# Designing a minibinder for a Thermodesulfovibrio MntA antitoxin

The target is the MntA family adenylyltransferase antitoxin of a type VII toxin-antitoxin system from Thermodesulfovibrio sp.

Target sequence: MEKLRFYKISESQRERLLSILKKELYEDPNVILAYVFGSFIDRETEKFRDIDIALYLRDRFQSEKFLDYSLQLAVELESEIKKYPIDIVILNDAPLSLSFQATQGILLFCKDENLWIDFVTKVWSLYQDYEITSRTVLADMLEKHD

Starting binder: SNKKFRKKLLEIVEALPDMSFEERKEALNEFLSEWQKETGDPSIASVIQKIKDRLKKTKTEAEVLGVMLLAVQLLMQ

All structures and binding outcomes here are computed predictions, not measurements.

## Round 1: leucine 70 to tyrosine

Problem: What does an aromatic ring do at position 70, in the binder's fourth helix?

Solution: Predicted affinity decreases, so the starting design remains the parent sequence. Leu70 nestles against the target's Trp116, Ile117 and Val120, whereas the tyrosine variant cannot be placed reliably. The ring may be too bulky for this hydrophobic patch.

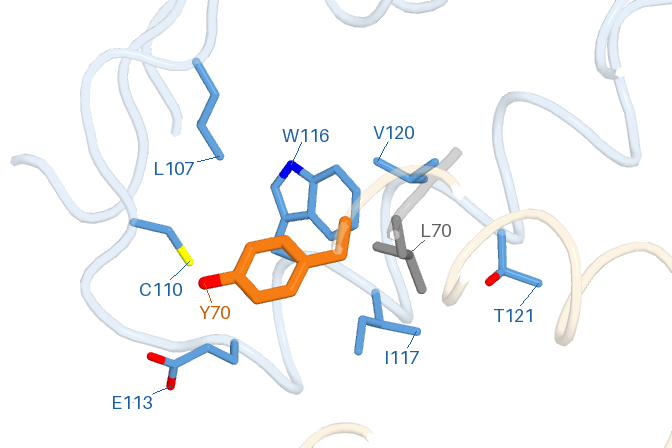
Leucine 70 to tyrosine near Trp116, Ile117 and Val120, with the old side chain gray, the new one orange and target residues blue. Only one of the repeated predictions is pictured each time, with dashes for its possible hydrogen bonds; some don't hold up in repeat predictions, and the text doesn't count them.

## Round 2: glutamate 61 to asparagine

Problem: Does removing a negative charge from helix 4 matter?

Solution: Predicted affinity holds steady, and the mutation is dropped. Glu61 lies near the target's similarly charged Glu131, while asparagine makes no lasting contact. Any repulsion relieved seems minor.

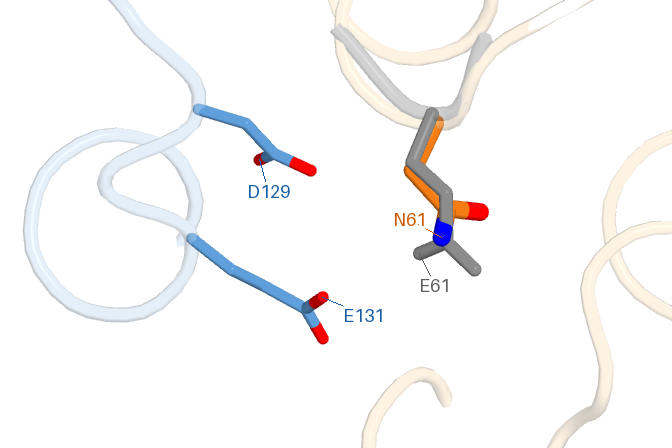
Glutamate 61 to asparagine near the target's Asp129 and Glu131.

## Round 3: arginine 54 to lysine, glutamine 73 to isoleucine

Problem: How do these mutations in helices 3 and 4 fare together?

Solution: By the model, the binder is far less likely to bind, and its placement becomes uncertain. The parent sequence stays. Arg54 forms a salt bridge with the target's Asp118 and a hydrogen bond with Thr121. Gln73 hydrogen-bonds to the target's Tyr35, Trp116 and Thr103 backbone, which an isoleucine side chain cannot do. Either mutation could be responsible.

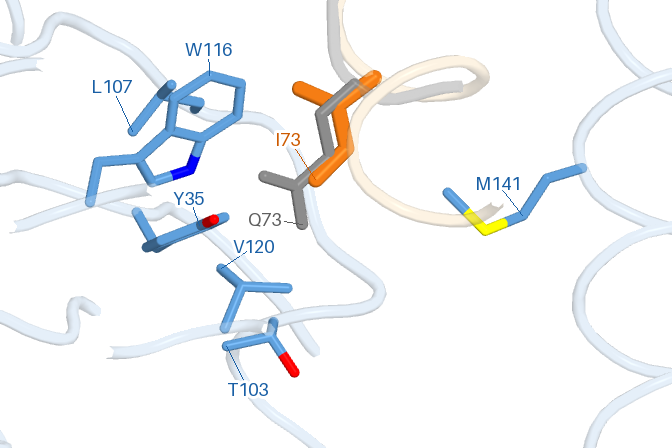
Glutamine 73 to isoleucine near the target's Tyr35, Thr103 and Trp116.

## Round 4: leucine 69 to asparagine

Problem: What happens when this helix 4 residue turns polar?

Solution: Predicted affinity increases greatly, making this the new parent sequence. Leu69 touches the target's Thr103, Val120, Trp124, Leu138 and Met141. Asn69 gives up Leu138 and Met141, stays against Val120 and Trp124, and hydrogen-bonds to Trp124 and the Thr103 backbone. This greasy-looking pocket holds polar partners, which the amide probably satisfies.

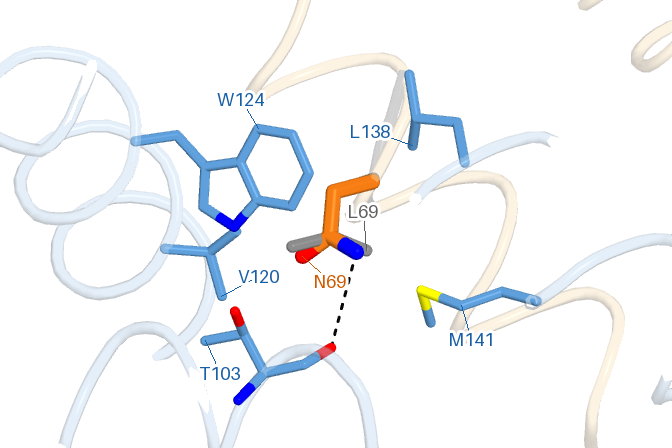
Leucine 69 to asparagine near the target's Thr103, Val120 and Trp124.

## Round 5: arginine 54 to valine

Problem: How does a short hydrophobic residue behave here in helix 3?

Solution: The modelled interface deteriorates, and Arg54 stays. Valine still touches the target's Ile117 but loses the Asp118 salt bridge and Thr121 hydrogen bond, suggesting that arginine's polar tip matters.

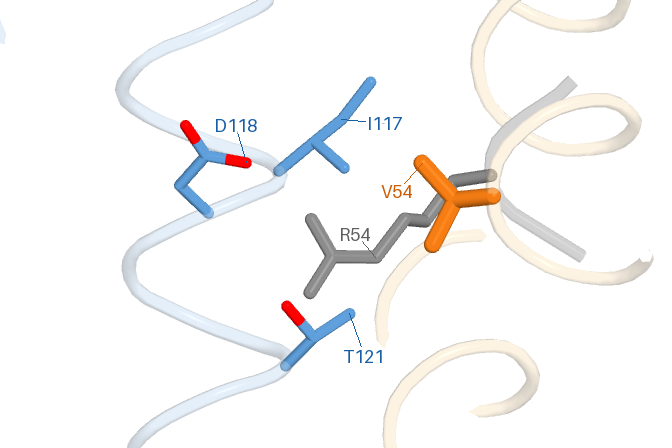
Arginine 54 to valine near the target's Ile117, Asp118 and Thr121.

## Round 6: alanine 62 to glutamate

Problem: What does a longer, acidic side chain do early in helix 4?

Solution: The binder is about as likely to bind, by the model, so Ala62 remains. Both residues rest against the target's Ser125, and the added charge finds no partner.

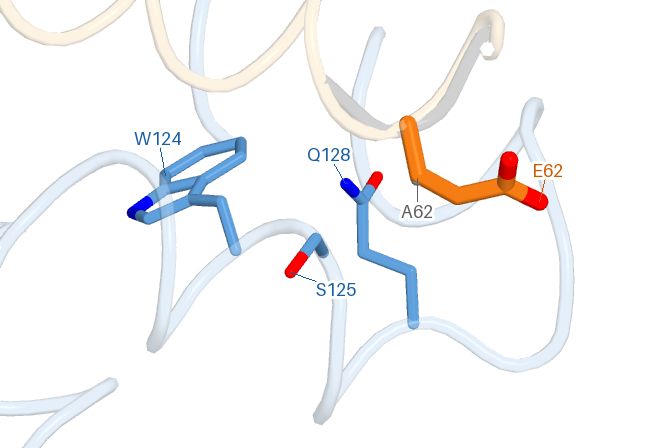
Alanine 62 to glutamate near the target's Trp124, Ser125 and Gln128.

## Round 7: leucine 70 to isoleucine

Problem: Does swapping leucine for its isomer make a difference?

Solution: Predicted affinity decreases sharply, and Leu70 stays. Isoleucine meets the same target residues, Trp116, Ile117 and Val120, but neighbors suffer. The binder's Ile51, Arg54 and Leu65 lose, respectively, their Trp116 contact, Thr121 hydrogen bond and Trp124 contact. Branching nearer the backbone may shift how the helices sit.

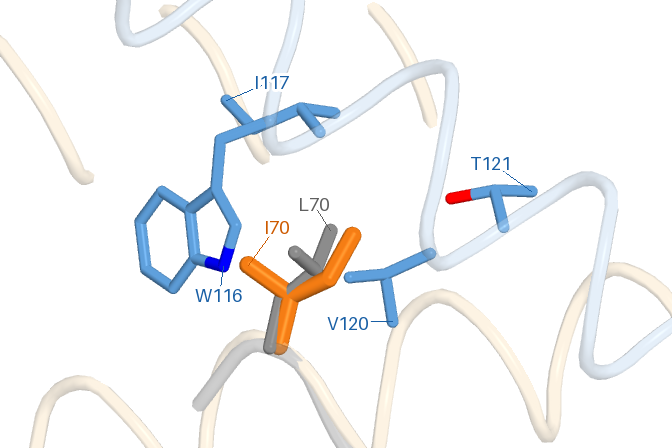
Leucine 70 to isoleucine near the target's Trp116, Ile117 and Val120.

## Round 8: arginine 6 to valine

Problem: What follows from shortening this helix 1 residue?

Solution: The modelled interface deteriorates badly, so Arg6 is retained. Arginine lies along the target's Leu142 and His145 and pairs with Asp146, while valine only grazes Leu142. The binder's Val13 and Pro17 also lose contacts, hinting that Arg6 anchors the helix.

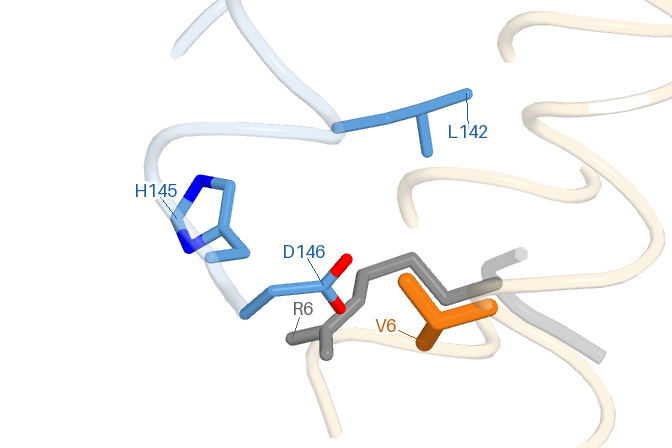
Arginine 6 to valine near the target's Leu142, His145 and Asp146.

## Round 9: isoleucine 51 to phenylalanine, leucine 65 to histidine

Problem: What is the effect of placing rings in helices 3 and 4?

Solution: The model finds the binder more likely to bind, and both mutations enter the parent sequence. Phe51 keeps isoleucine's contact with the target's Trp116 and adds Ile117. His65 keeps leucine's contact with the target's Trp124 and adds Ser134. Broader coverage may explain the gain, though neither mutation can be credited alone.

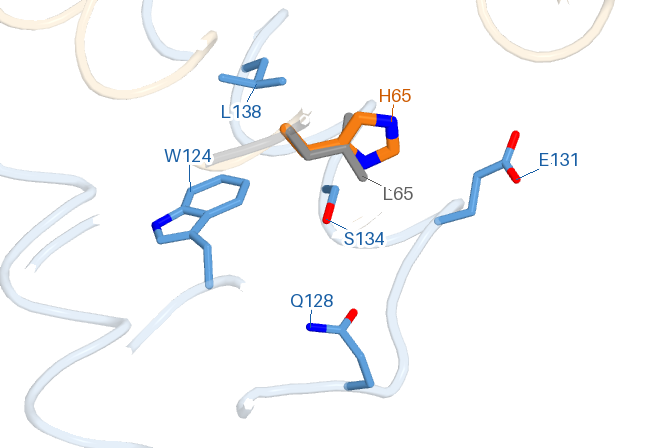
Leucine 65 to histidine near the target's Trp124 and Ser134.

## Round 10: lysine 50 to asparagine, histidine 65 to methionine

Problem: How does the binder respond to an amide in helix 3 and a flexible chain in helix 4?

Solution: Predicted affinity decreases steeply, and neither mutation is kept. Asn50 trades lysine's salt bridge with the target's Glu113 for a hydrogen bond and loses Ile117. Met65 retains the target's Trp124 and Ser134 and adds Leu138. Position 50 is the likelier culprit, but the pairing leaves that open.

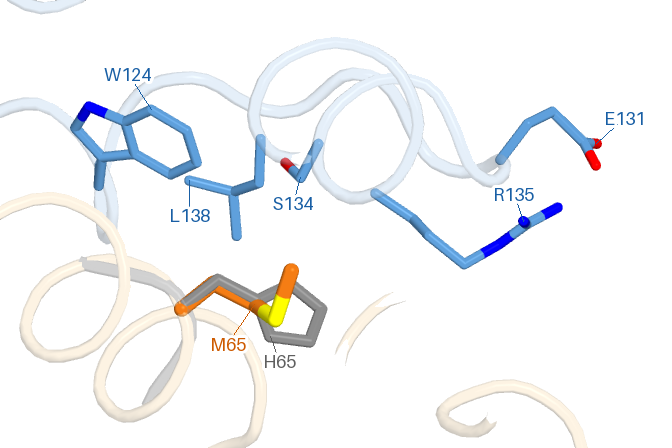
Histidine 65 to methionine near the target's Trp124, Ser134 and Leu138.

## Round 11: arginine 24 to tyrosine

Problem: What happens when a ring replaces this charge in helix 2?

Solution: The modelled interface is about as good as before, and the parent sequence stands. Tyrosine gives up the salt bridge with the target's Glu131 and just brushes Leu138, so that bridge appears dispensable.

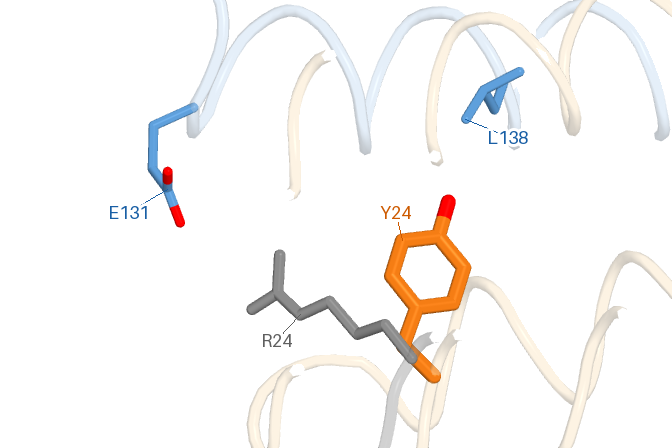
Arginine 24 to tyrosine near the target's Glu131 and Leu138.

## Round 12: alanine 62 to glycine

Problem: What if position 62 has no side chain?

Solution: Predicted affinity increases, and Gly62 joins the parent sequence. Ala62 by now rests against the target's Gln128, whereas glycine only skims Trp124, Ser125 and Gln128. These contacts do not explain the gain, and simple crowding is doubtful because the larger glutamate was tolerated earlier.

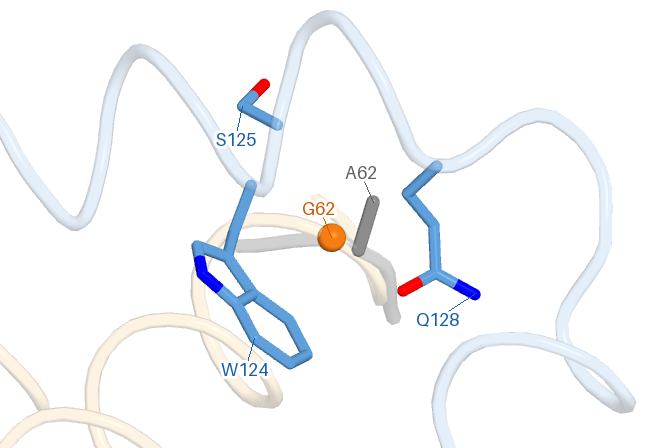
Alanine 62 to glycine near the target's Trp124, Ser125 and Gln128.

## Round 13: valine 13 to glutamate, leucine 70 to glutamine

Problem: How do polar replacements in helices 1 and 4 fare?

Solution: The binder becomes much less likely to bind, by the model, with no dependable binding position. Both mutations are discarded. Val13 sits against the target's Arg135, Leu138 and Ala139, and Leu70 against Trp116, Ile117 and Val120. Burying polar groups at either site could be costly.

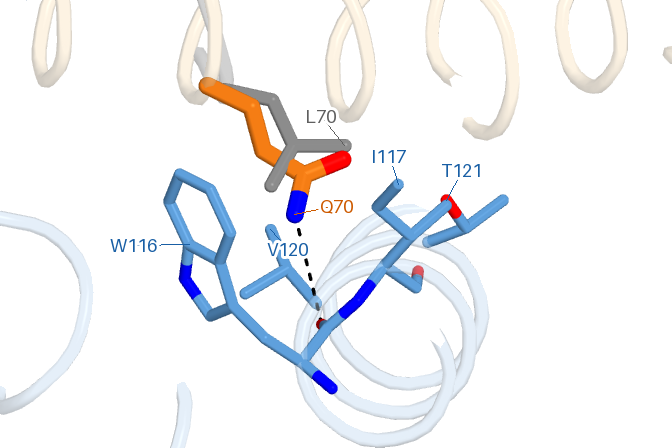
Leucine 70 to glutamine near the target's Trp116, Ile117 and Val120.

## Round 14: methionine 68 to arginine, methionine 76 to leucine

Problem: What comes of replacing both methionines in helix 4?

Solution: The modelled interface deteriorates, so both methionines stay. Arg68 still touches the target's Leu138, and Leu76 keeps His145 while adding Met141. Elsewhere, the binder gains contacts with the target's Tyr130 and Ser125, but its Val13 and Leu16 lose theirs with Leu138, Ala139 and Arg135. Helix 1 may be displaced, by either mutation.

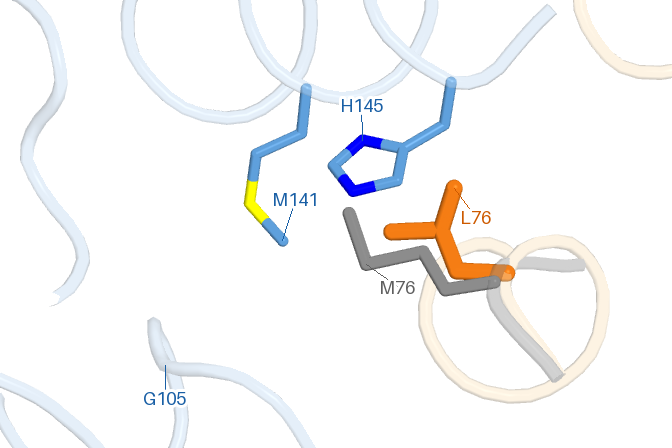
Methionine 76 to leucine near the target's Met141 and His145.

## Round 15: asparagine 69 to leucine

Problem: How does the original leucine behave in the current parent sequence?

Solution: Predicted affinity decreases greatly, and Asn69 stays. Leucine regains the target's Leu138 and Met141 but forfeits the hydrogen bonds to Thr103 and Trp124. As in round 4, those bonds seem worth more than extra hydrophobic contact.

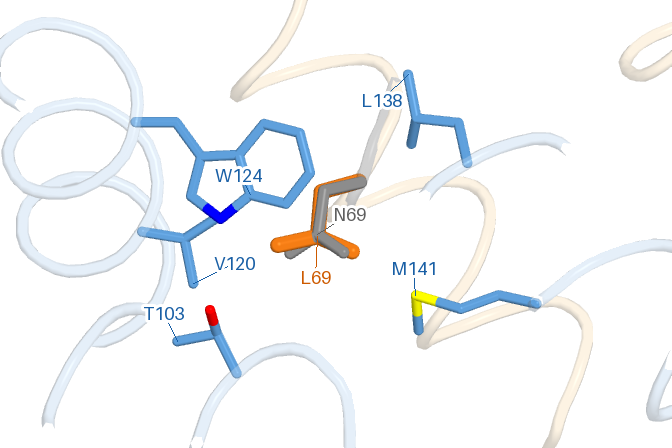
Asparagine 69 to leucine near the target's Thr103, Trp124, Leu138 and Met141.

## Round 16: lysine 50 to histidine

Problem: What does histidine do at this helix 3 position?

Solution: By the model, binding is far less likely, so Lys50 remains. Like asparagine, histidine hydrogen-bonds to the target's Glu113 but loses the salt bridge and the Ile117 contact. A shorter, mostly neutral side chain seems a poor substitute.

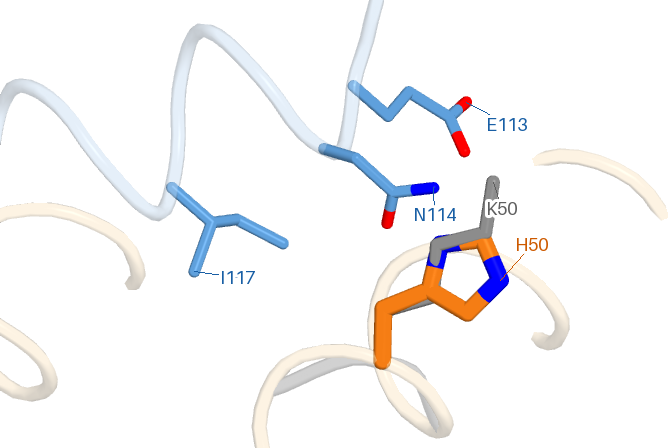
Lysine 50 to histidine near the target's Glu113 and Ile117.

## Round 17: lysine 50 to isoleucine

Problem: And what does a hydrophobic residue do there?

Solution: The modelled interface deteriorates severely, and Lys50 again stays. Isoleucine keeps the target's Ile117 but offers Glu113 nothing. Every replacement tried here loses the salt bridge, which points to the charge as important.

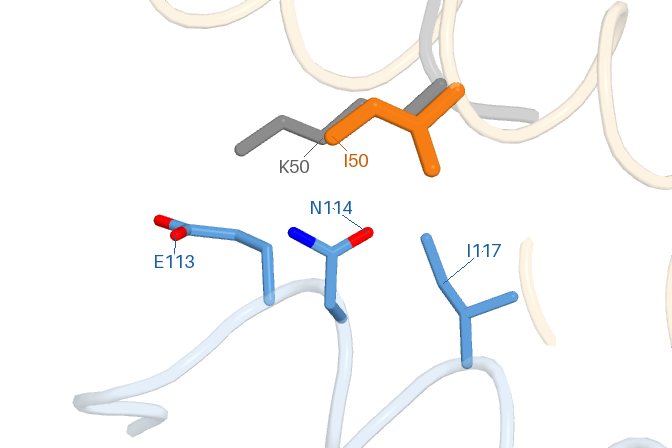
Lysine 50 to isoleucine near the target's Glu113 and Ile117.

## Round 18: arginine 24 to phenylalanine, arginine 54 to isoleucine

Problem: What happens when these arginines in helices 2 and 3 turn hydrophobic?

Solution: Predicted affinity decreases, leaving the parent sequence unchanged. Phe24 loses the target's Glu131, and Ile54 loses the bonds to Asp118 and Thr121. The binder's Asn69 also drops its hydrogen bond to Trp124. Rounds 5 and 11 suggest position 54 bears more of the cost, though this round cannot separate them.

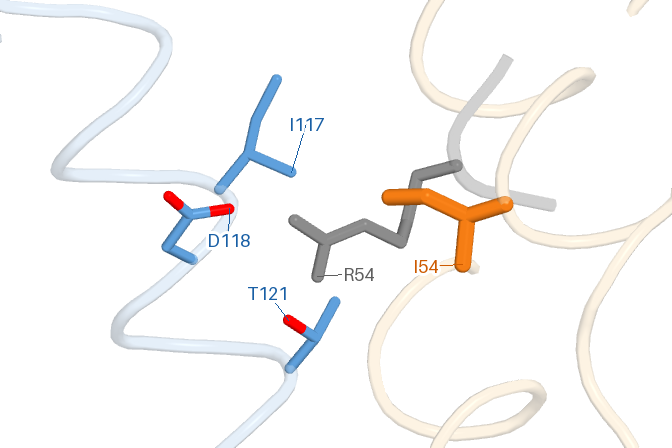
Arginine 54 to isoleucine near the target's Ile117, Asp118 and Thr121.

## Round 19: leucine 10 to isoleucine

Problem: Does the isomer swap matter in helix 1?

Solution: Predicted affinity is essentially unchanged, and Leu10 is kept. Isoleucine holds the target's Leu142 while losing Ala139 and Glu143, so those contacts appear to contribute little.

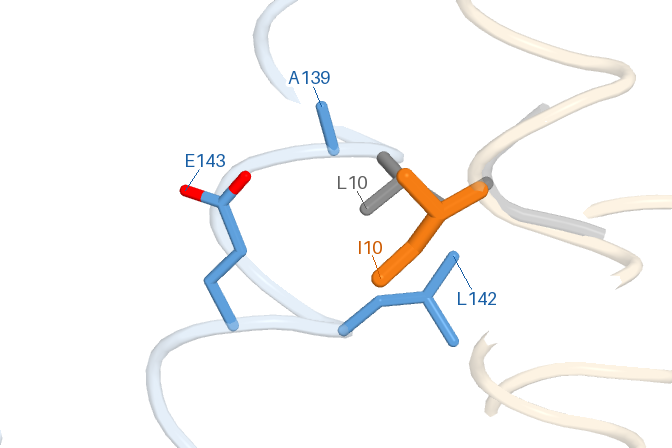
Leucine 10 to isoleucine near the target's Ala139, Leu142 and Glu143.

## The final design

The best design is the parent sequence from round 12, carrying isoleucine 51 to phenylalanine, alanine 62 to glycine, leucine 65 to histidine and leucine 69 to asparagine. Its interface is confidently modelled, and its predicted affinity is far above the starting binder's.

Final binder: SNKKFRKKLLEIVEALPDMSFEERKEALNEFLSEWQKETGDPSIASVIQKFKDRLKKTKTEGEVHGVMNLAVQLLMQ

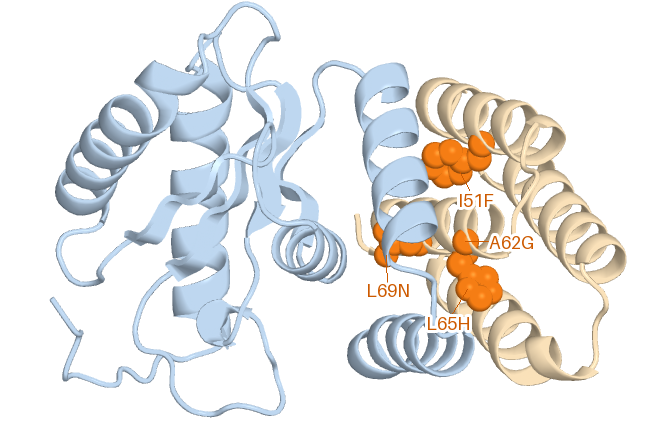
The final complex, with the target pale blue, the binder pale orange and side chains that differ from the start as orange spheres.

## What this target wants from a binder

In the binder's helix 4, the predictions favor a small amide at 69, bonding to the target's Trp124 and Thr103 backbone, beside leucine at 70 against Trp116, Ile117 and Val120. Gln73 extends the hydrogen bonding to the target's Tyr35 and Trp116, though it was never changed alone. Glycine is preferred at 62, for unclear reasons, and Phe51 and His65 are favored as a pair.

In helix 3, they favor long, positive side chains: Lys50 for the target's Glu113 and Arg54 for Asp118 and Thr121. In helix 1, they favor Arg6 along the target's Leu142 and His145, with hydrophobic Leu9, Leu10 and Val13 covering the same target helix.

The predictions argue against leucine at 69, a ring or early branching at 70, uncharged residues at 50 and 54, and valine at 6. Positions 10, 24 and 61 look more forgiving, each tolerating the one substitution tried there alone.